The target is a virginiamycin B lyase family protein from Actinomycetes, possibly a single domain of it.

Target sequence: MADSAAEPYALTTGPDGALWFTLVHSGRIGRFVPGREPTSHRLAPDSGPTVITPGPDGALWFTEHKADRIGRITTDGVIDEFDLPTPGCGPFGIAAGPDGALWTALEIGALARVTPADSTT

Starting nanobody, numbered sequentially along the chain: QVQLQESGGGLVQAGGSLRLSCAASGNTLSIDYTGWYRQAPGKEREFVASISKNGIEEYADSVKGRFTISRDNAKNTVYLQMNSLKPEDTAVYYCAVAVYDERRRRPYYPYWGQGTQVTVSS

Modelled complex:
Amino acid sequence: MADSAAEPYALTTGPDGALWFTLVHSGRIGRFVPGREPTSHRLAPDSGPTVITPGPDGALWFTEHKADRIGRITTDGVIDEFDLPTPGCGPFGIAAGPDGALWTALEIGALARVTPADSTT
Amino acid sequence: QVQLQESGGGLVQAGGSLRLSCAASGNTLSIDYTGWYRQAPGKEREFVASISKNGIEEYADSVKGRFTISRDNAKNTVYLQMNSLKPEDTAVYYCAVAVYDERRRRPYYPYWGQGTQVTVSS
């Protein structure tokens, strides 16, 4: 009984205490607080957002598998999107690393490292 | 037109370090990312590491934790610091750059350097 057009793929708890999730087919990042209507934020076309995680900078970081991008959304809904260098790299998993950067696993057998130094101002 | 000059290769013992340099000249403002590739005798050319104009770094699984890519924009030069070298790192190392126009995701063929030999002896 799943609605595949709006099906959530991954979710996490954000630093604001809400649930944040990816809507892979519609290209959106959703936010849910129990007892309230969910909201969502549109990404650039053909994004295919997959994994989402809290970052060390207090924002949510996510992969856009279809578009070969890394995305960042603040708890206020401000989105930044960054192209990865290698076309077709297939970013999938993302996590904060012990070095204070975000690390993403790429289907081409590589890791990408993203430092969140200037992403908030 | 972009021209690339690699340097820094050589012979080193296992466990040693080398730093490769890739200096770019010509129309360098159009460079979107710079990467290092390597080819050992009898093998296909393989990806090593790359860095985008936004500073996003990529590393092949075989070199993660040992190699570090960095860039000096004032010199239009990208560096590959290679630590804890192993005999299997022996290869010709090539620098390559990709140039995109404003039409996103249009493939450009990369410009390649001539290559620099790295030999790691046991």

All structures and binding outcomes here are computed predictions, not measurements.

## Round 1: E57H, Y59R, R104G

The nanobody takes E57H and Y59R in its CDR2 loop and R104G in CDR3. The starting design has no reliable placement on the target, so the old residues have no known partners.

Computed binding goes down. The variant cannot be placed either, which leaves the drop unexplained, and the starting design remains the incumbent.

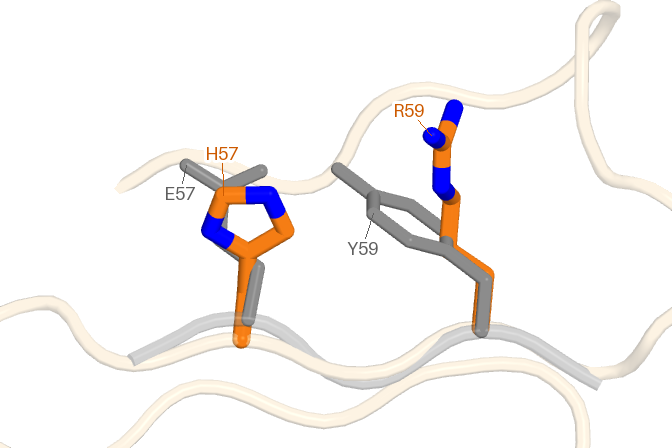
E57H and Y59R, with the old binder overlaid on the new pose; old side chains are gray, new ones orange and target residues blue, though none is close enough to draw here. Dashes in these pictures mark polar contacts in a single prediction; the description keeps to bonds found in a majority of the models.

## Round 2: S52Q, I56P, E58F, Y59N

S52Q, I56P, E58F and Y59N all fall in CDR2, whose contacts are still unknown.

The set comes out behind in the prediction and is dropped. Proline may restrict the loop's backbone, but without a trustworthy complex that is a guess.

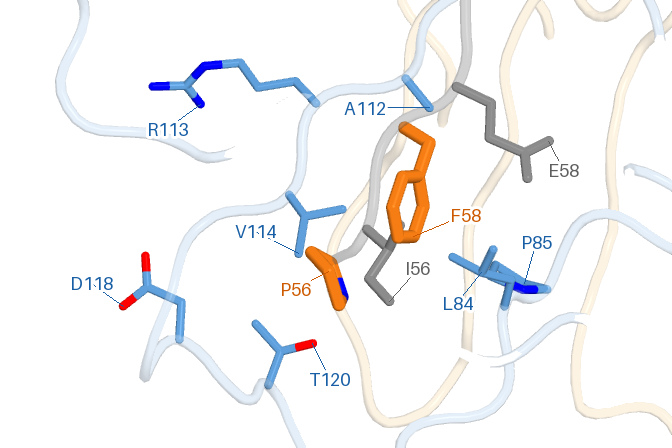
E58F and I56P with target residues including L84, P85, R113 and V114.

## Round 3: S50I, Y100R, R105Y

S50I makes a CDR2 position hydrophobic, while Y100R and R105Y trade a ring and a charge within CDR3. None of the old residues has an assigned contact.

This variant underperforms in silico. Its position on the target stays uncertain, offering no explanation.

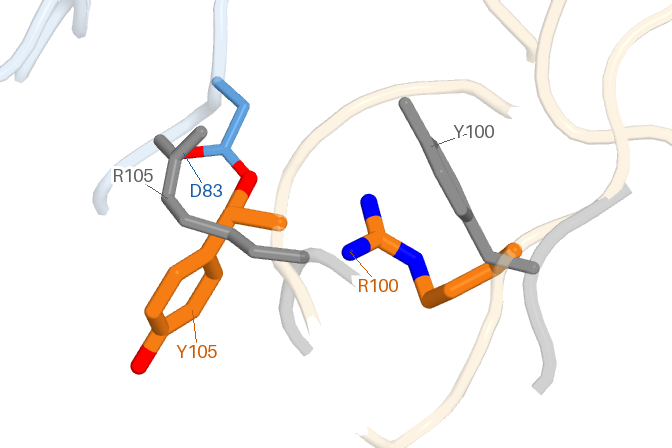
R105Y and Y100R with target D83, the old binder overlaid on the new pose.

## Round 4: Y33F, G55S, E57Y, E58P

On the same unplaced incumbent, Y33F removes a hydroxyl from CDR1. In CDR2, G55S replaces a flexible glycine, and E57Y and E58P remove neighboring acids.

Together they are expected to hurt. No credible interface emerges to show why.

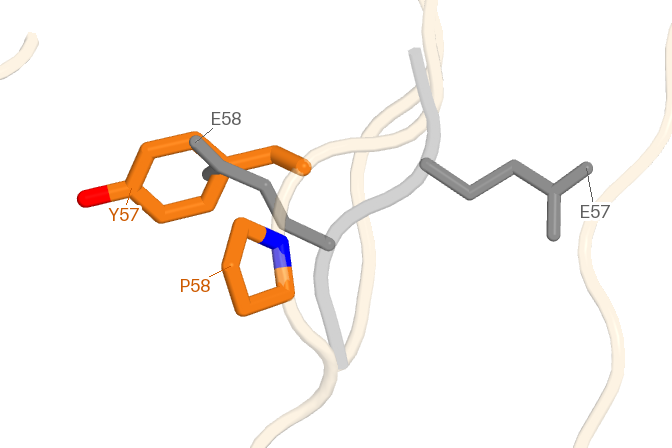
E58P and E57Y, the old binder overlaid on the new pose, with no target residue near enough to draw.

## Round 5: Y33H, S52I, R104Y

Each loop gets a mutation at a position with no known partner: Y33H in CDR1, S52I in CDR2 and R104Y in CDR3.

The combination is predicted to be harmful and is discarded. The modelled complex is again too uncertain to interpret.

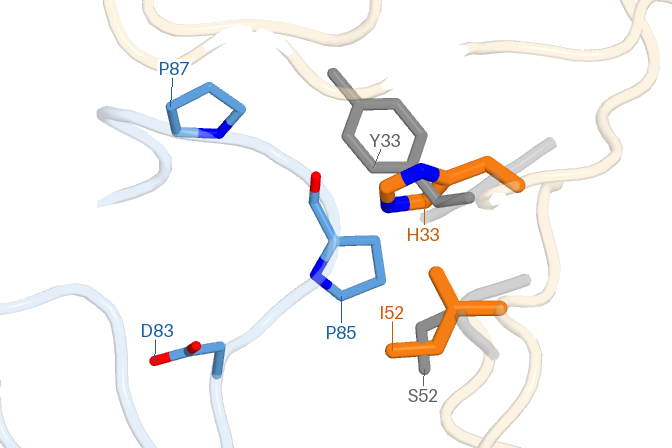
Y33H and S52I with target D83, P85 and P87.

## Round 6: S50T, E58K

In CDR2 of the starting design, with contacts still undefined, S50T adds a methyl group and E58K reverses a charge.

The pair comes out behind in the prediction. With neither design convincingly docked, the loss cannot be traced to either mutation.

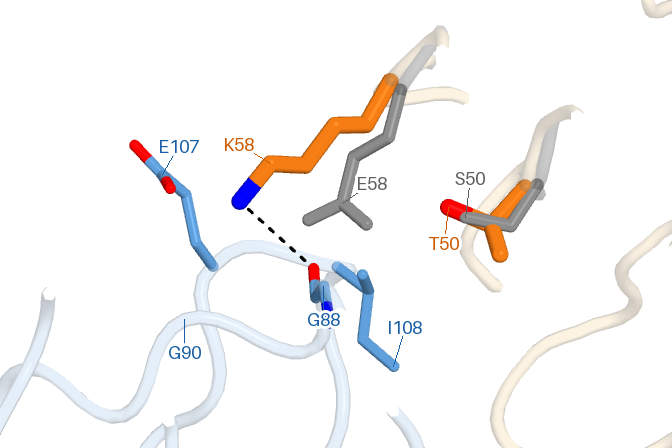
E58K and S50T with target G88, G90, E107 and I108, the old binder overlaid on the new pose.

## Round 7: D32K, Y33H

D32K reverses a charge in CDR1, and Y33H puts a smaller ring beside it. What the old residues touch is unknown.

Computed binding goes up, and both mutations enter the new incumbent. The nanobody now has a credible pose, with its H33 against target P85 and its K32 making no lasting contact.

The smaller ring may fit the proline better, and lysine may suit a target that is acidic overall. Y33H was also in the losing set of round 5, so the accompanying mutations matter.

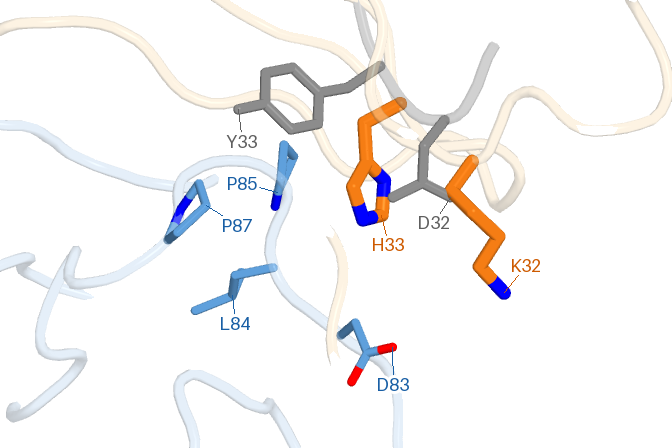
Y33H and D32K with target D83, L84, P85 and P87.

## Round 8: I56V, R106Y, P107E, Y109R

I56V shortens a CDR2 side chain resting on target F82, L84 and V114. In CDR3, R106Y removes a salt bridge to target D68, P107E replaces a proline grazing target P87, and Y109R changes a residue with no stable partner.

The variant badly underperforms in silico and loses its defined pose. Thinner hydrophobic packing and the missing charge pair could both contribute.

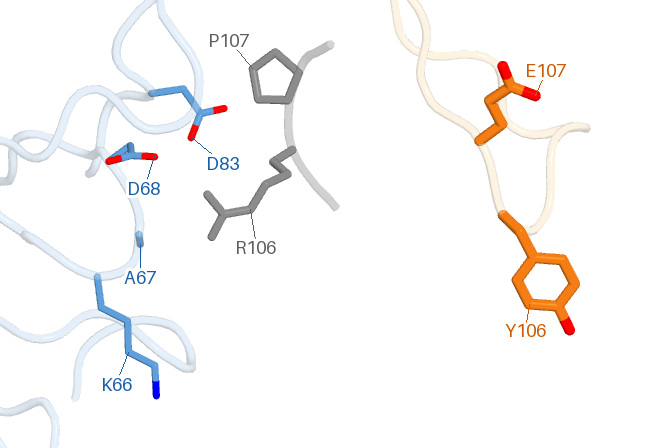
R106Y and P107E, overlaid on the earlier pose, with target K66, A67, D68 and D83.

## Round 9: S50D, S52F

S50D and S52F replace small CDR2 serines with an acid and a large ring. Binder S50 brushes target P85 and T86, while S52 sits against P85.

The pair is expected to hurt greatly, and no dependable pose remains. There may be too little room beside the target's proline for phenylalanine, or too little water for a charge.

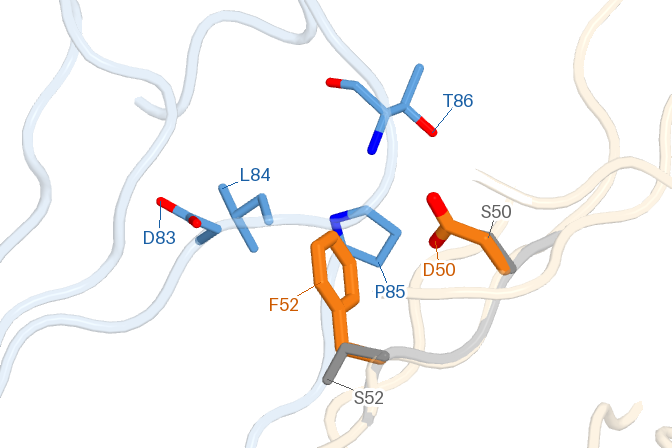
S52F and S50D, overlaid on the earlier pose, with target D83 through T86.

## Round 10: S52R, R106K, Y109R

S52R puts a long, charged side chain where serine meets target P85. R106K keeps the positive charge that pairs with target D68, and Y109R replaces a tyrosine with no consistent contact.

Computed binding goes down sharply, and the placement becomes uncertain. Crowding at binder position 52 would fit the previous round, though Y109R also appears in an earlier large loss.

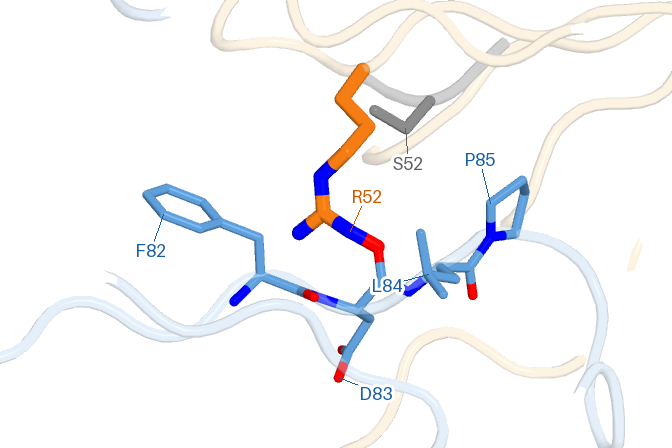
S52R with target F82, D83, L84 and P85.

## Round 11: H33V, N54L, E57W, R106N

H33V replaces the ring on target P85, and N54L changes a CDR2 residue skimming target F82. E57W removes a glutamate that lies against target R113, holding it by a salt bridge and a backbone hydrogen bond. R106N removes the charge facing target D68.

This set comes out far behind in the prediction, with no interface clear enough to read. Losing the charge pair with R113 is a plausible cause, but it is not tested alone.

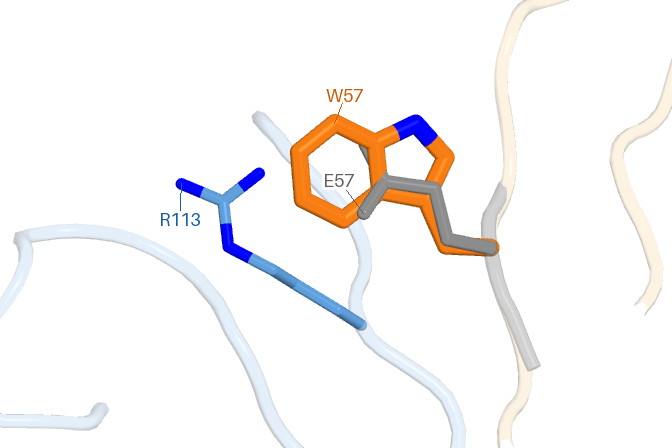
E57W, overlaid on the earlier pose, with target R113.

## Round 12: H33T, S52G, Y109F

H33T and S52G shrink binder residues that both lean on target P85. Y109F takes the hydroxyl off a CDR3 tyrosine without a regular partner.

The result strongly outperforms the incumbent in silico and replaces it. Binder T33 nestles against target P85 and hydrogen-bonds to its backbone, G52 only grazes that proline, and F109 settles on target P87. Elsewhere, binder N54 gains a hydrogen bond to the backbone of target D83, while I56 loses contact with target F82.

Smaller residues may let the target's loop come close enough for these hydrogen bonds, and aromatic rings generally stack well on proline. The mutations arrive together, so none earns sole credit.

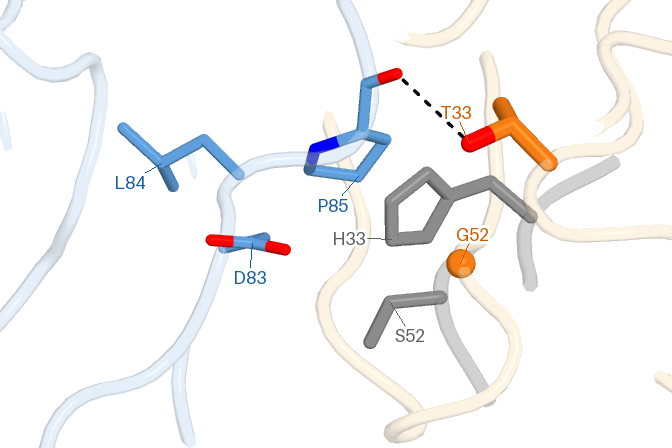
H33T and S52G with target D83, L84 and P85.

## Round 13: G52S, E58Y

G52S restores the serine next to target P85. E58Y replaces a glutamate that fits against target P85, T86, L106 and A112 and hydrogen-bonds to both the backbone and side chain of T86.

The pair is predicted to be very harmful, and the pose is no longer reliable. Serine was compatible with a defined pose earlier, so suspicion falls more on tyrosine, which probably cannot reproduce glutamate's hydrogen bonds in that space.

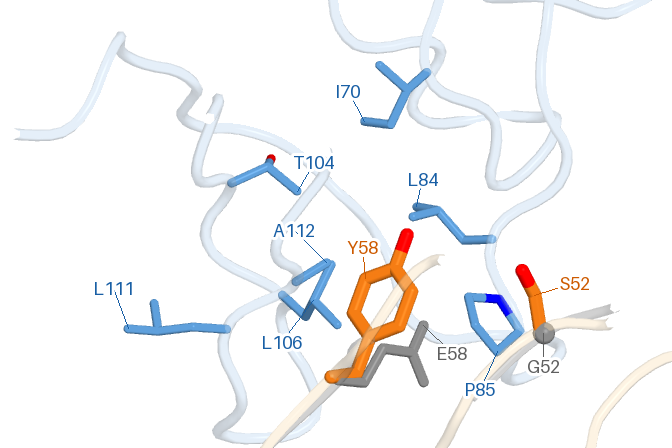
E58Y and G52S, overlaid on the earlier pose, with target residues including P85, L106, L111 and A112.

## Round 14: G55R, I56Y

G55R adds a side chain at a CDR2 position with no persistent contact. I56Y enlarges the residue tucked against target L84, P85 and V114.

Computed binding drops steeply, leaving no trustworthy contacts. The loop may need glycine's flexibility, or tyrosine may be too large for the hydrophobic patch.

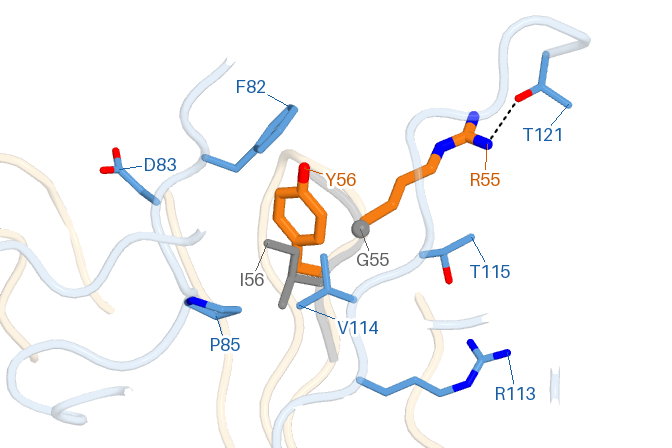
I56Y and G55R with target residues including F82, P85, R113 and V114.

## Round 15: L29D, Y100W, P107V, Y108T

The incumbent from round 12 takes L29D in CDR1 and Y100W, P107V and Y108T in CDR3. Of the old residues, only P107 steadily touches the target, at P87.

The variant comes out ahead in the prediction and is kept. Binder V107 maintains the packing on target P87, the other new residues find no lasting partner, and binder R106 loses its salt bridge to target D68. These contacts do not explain the gain, though they suggest that bridge is dispensable.

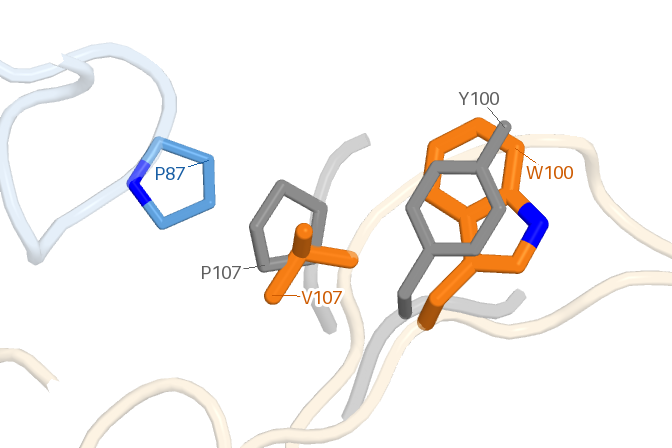
P107V and Y100W with target P87.

## The resulting design

The best design carries L29D, D32K, Y33T, S52G, Y100W, P107V, Y108T and Y109F. Its computed binding is far above the start's, and its interface is predicted with moderate confidence.

Its sequence: QVQLQESGGGLVQAGGSLRLSCAASGNTDSIKTTGWYRQAPGKEREFVASIGKNGIEEYADSVKGRFTISRDNAKNTVYLQMNSLKPEDTAVYYCAVAVWDERRRRVTFPYWGQGTQVTVSS

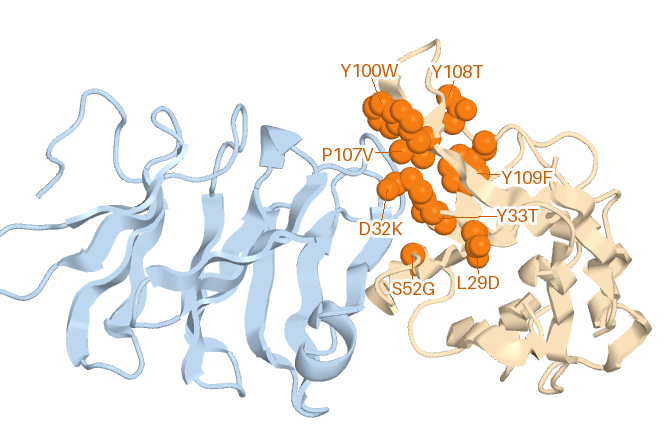
The whole complex, with the target pale blue, the binder pale orange and side chains that differ from the start as orange spheres.

## What this target wants

The predictions favor an interface carried mainly by the binder's CDR2. It uses isoleucine at 56 on target L84, P85 and V114, glutamate at 57 paired with target R113, and glutamate at 58 hydrogen-bonded to target T86. Asparagine at 54 reaches the backbone of target D83.

Binder E57, Y59 and framework D61 bond backbone to backbone with target strand residues R113, L111 and G109, respectively. The binder's framework adds F47 against target A110 and K64 against target L111.

Around target P85, the models prefer small binder residues: a hydrogen-bonding threonine at 33 and glycine at 52. Target P87 appears to suit a nonpolar partner such as valine at 107.

The predictions argue against bulk at binder position 52, arginine at 109, and replacing S50, I56, E57 or E58. Every variant with such a change falls behind in silico, although each carries other mutations too.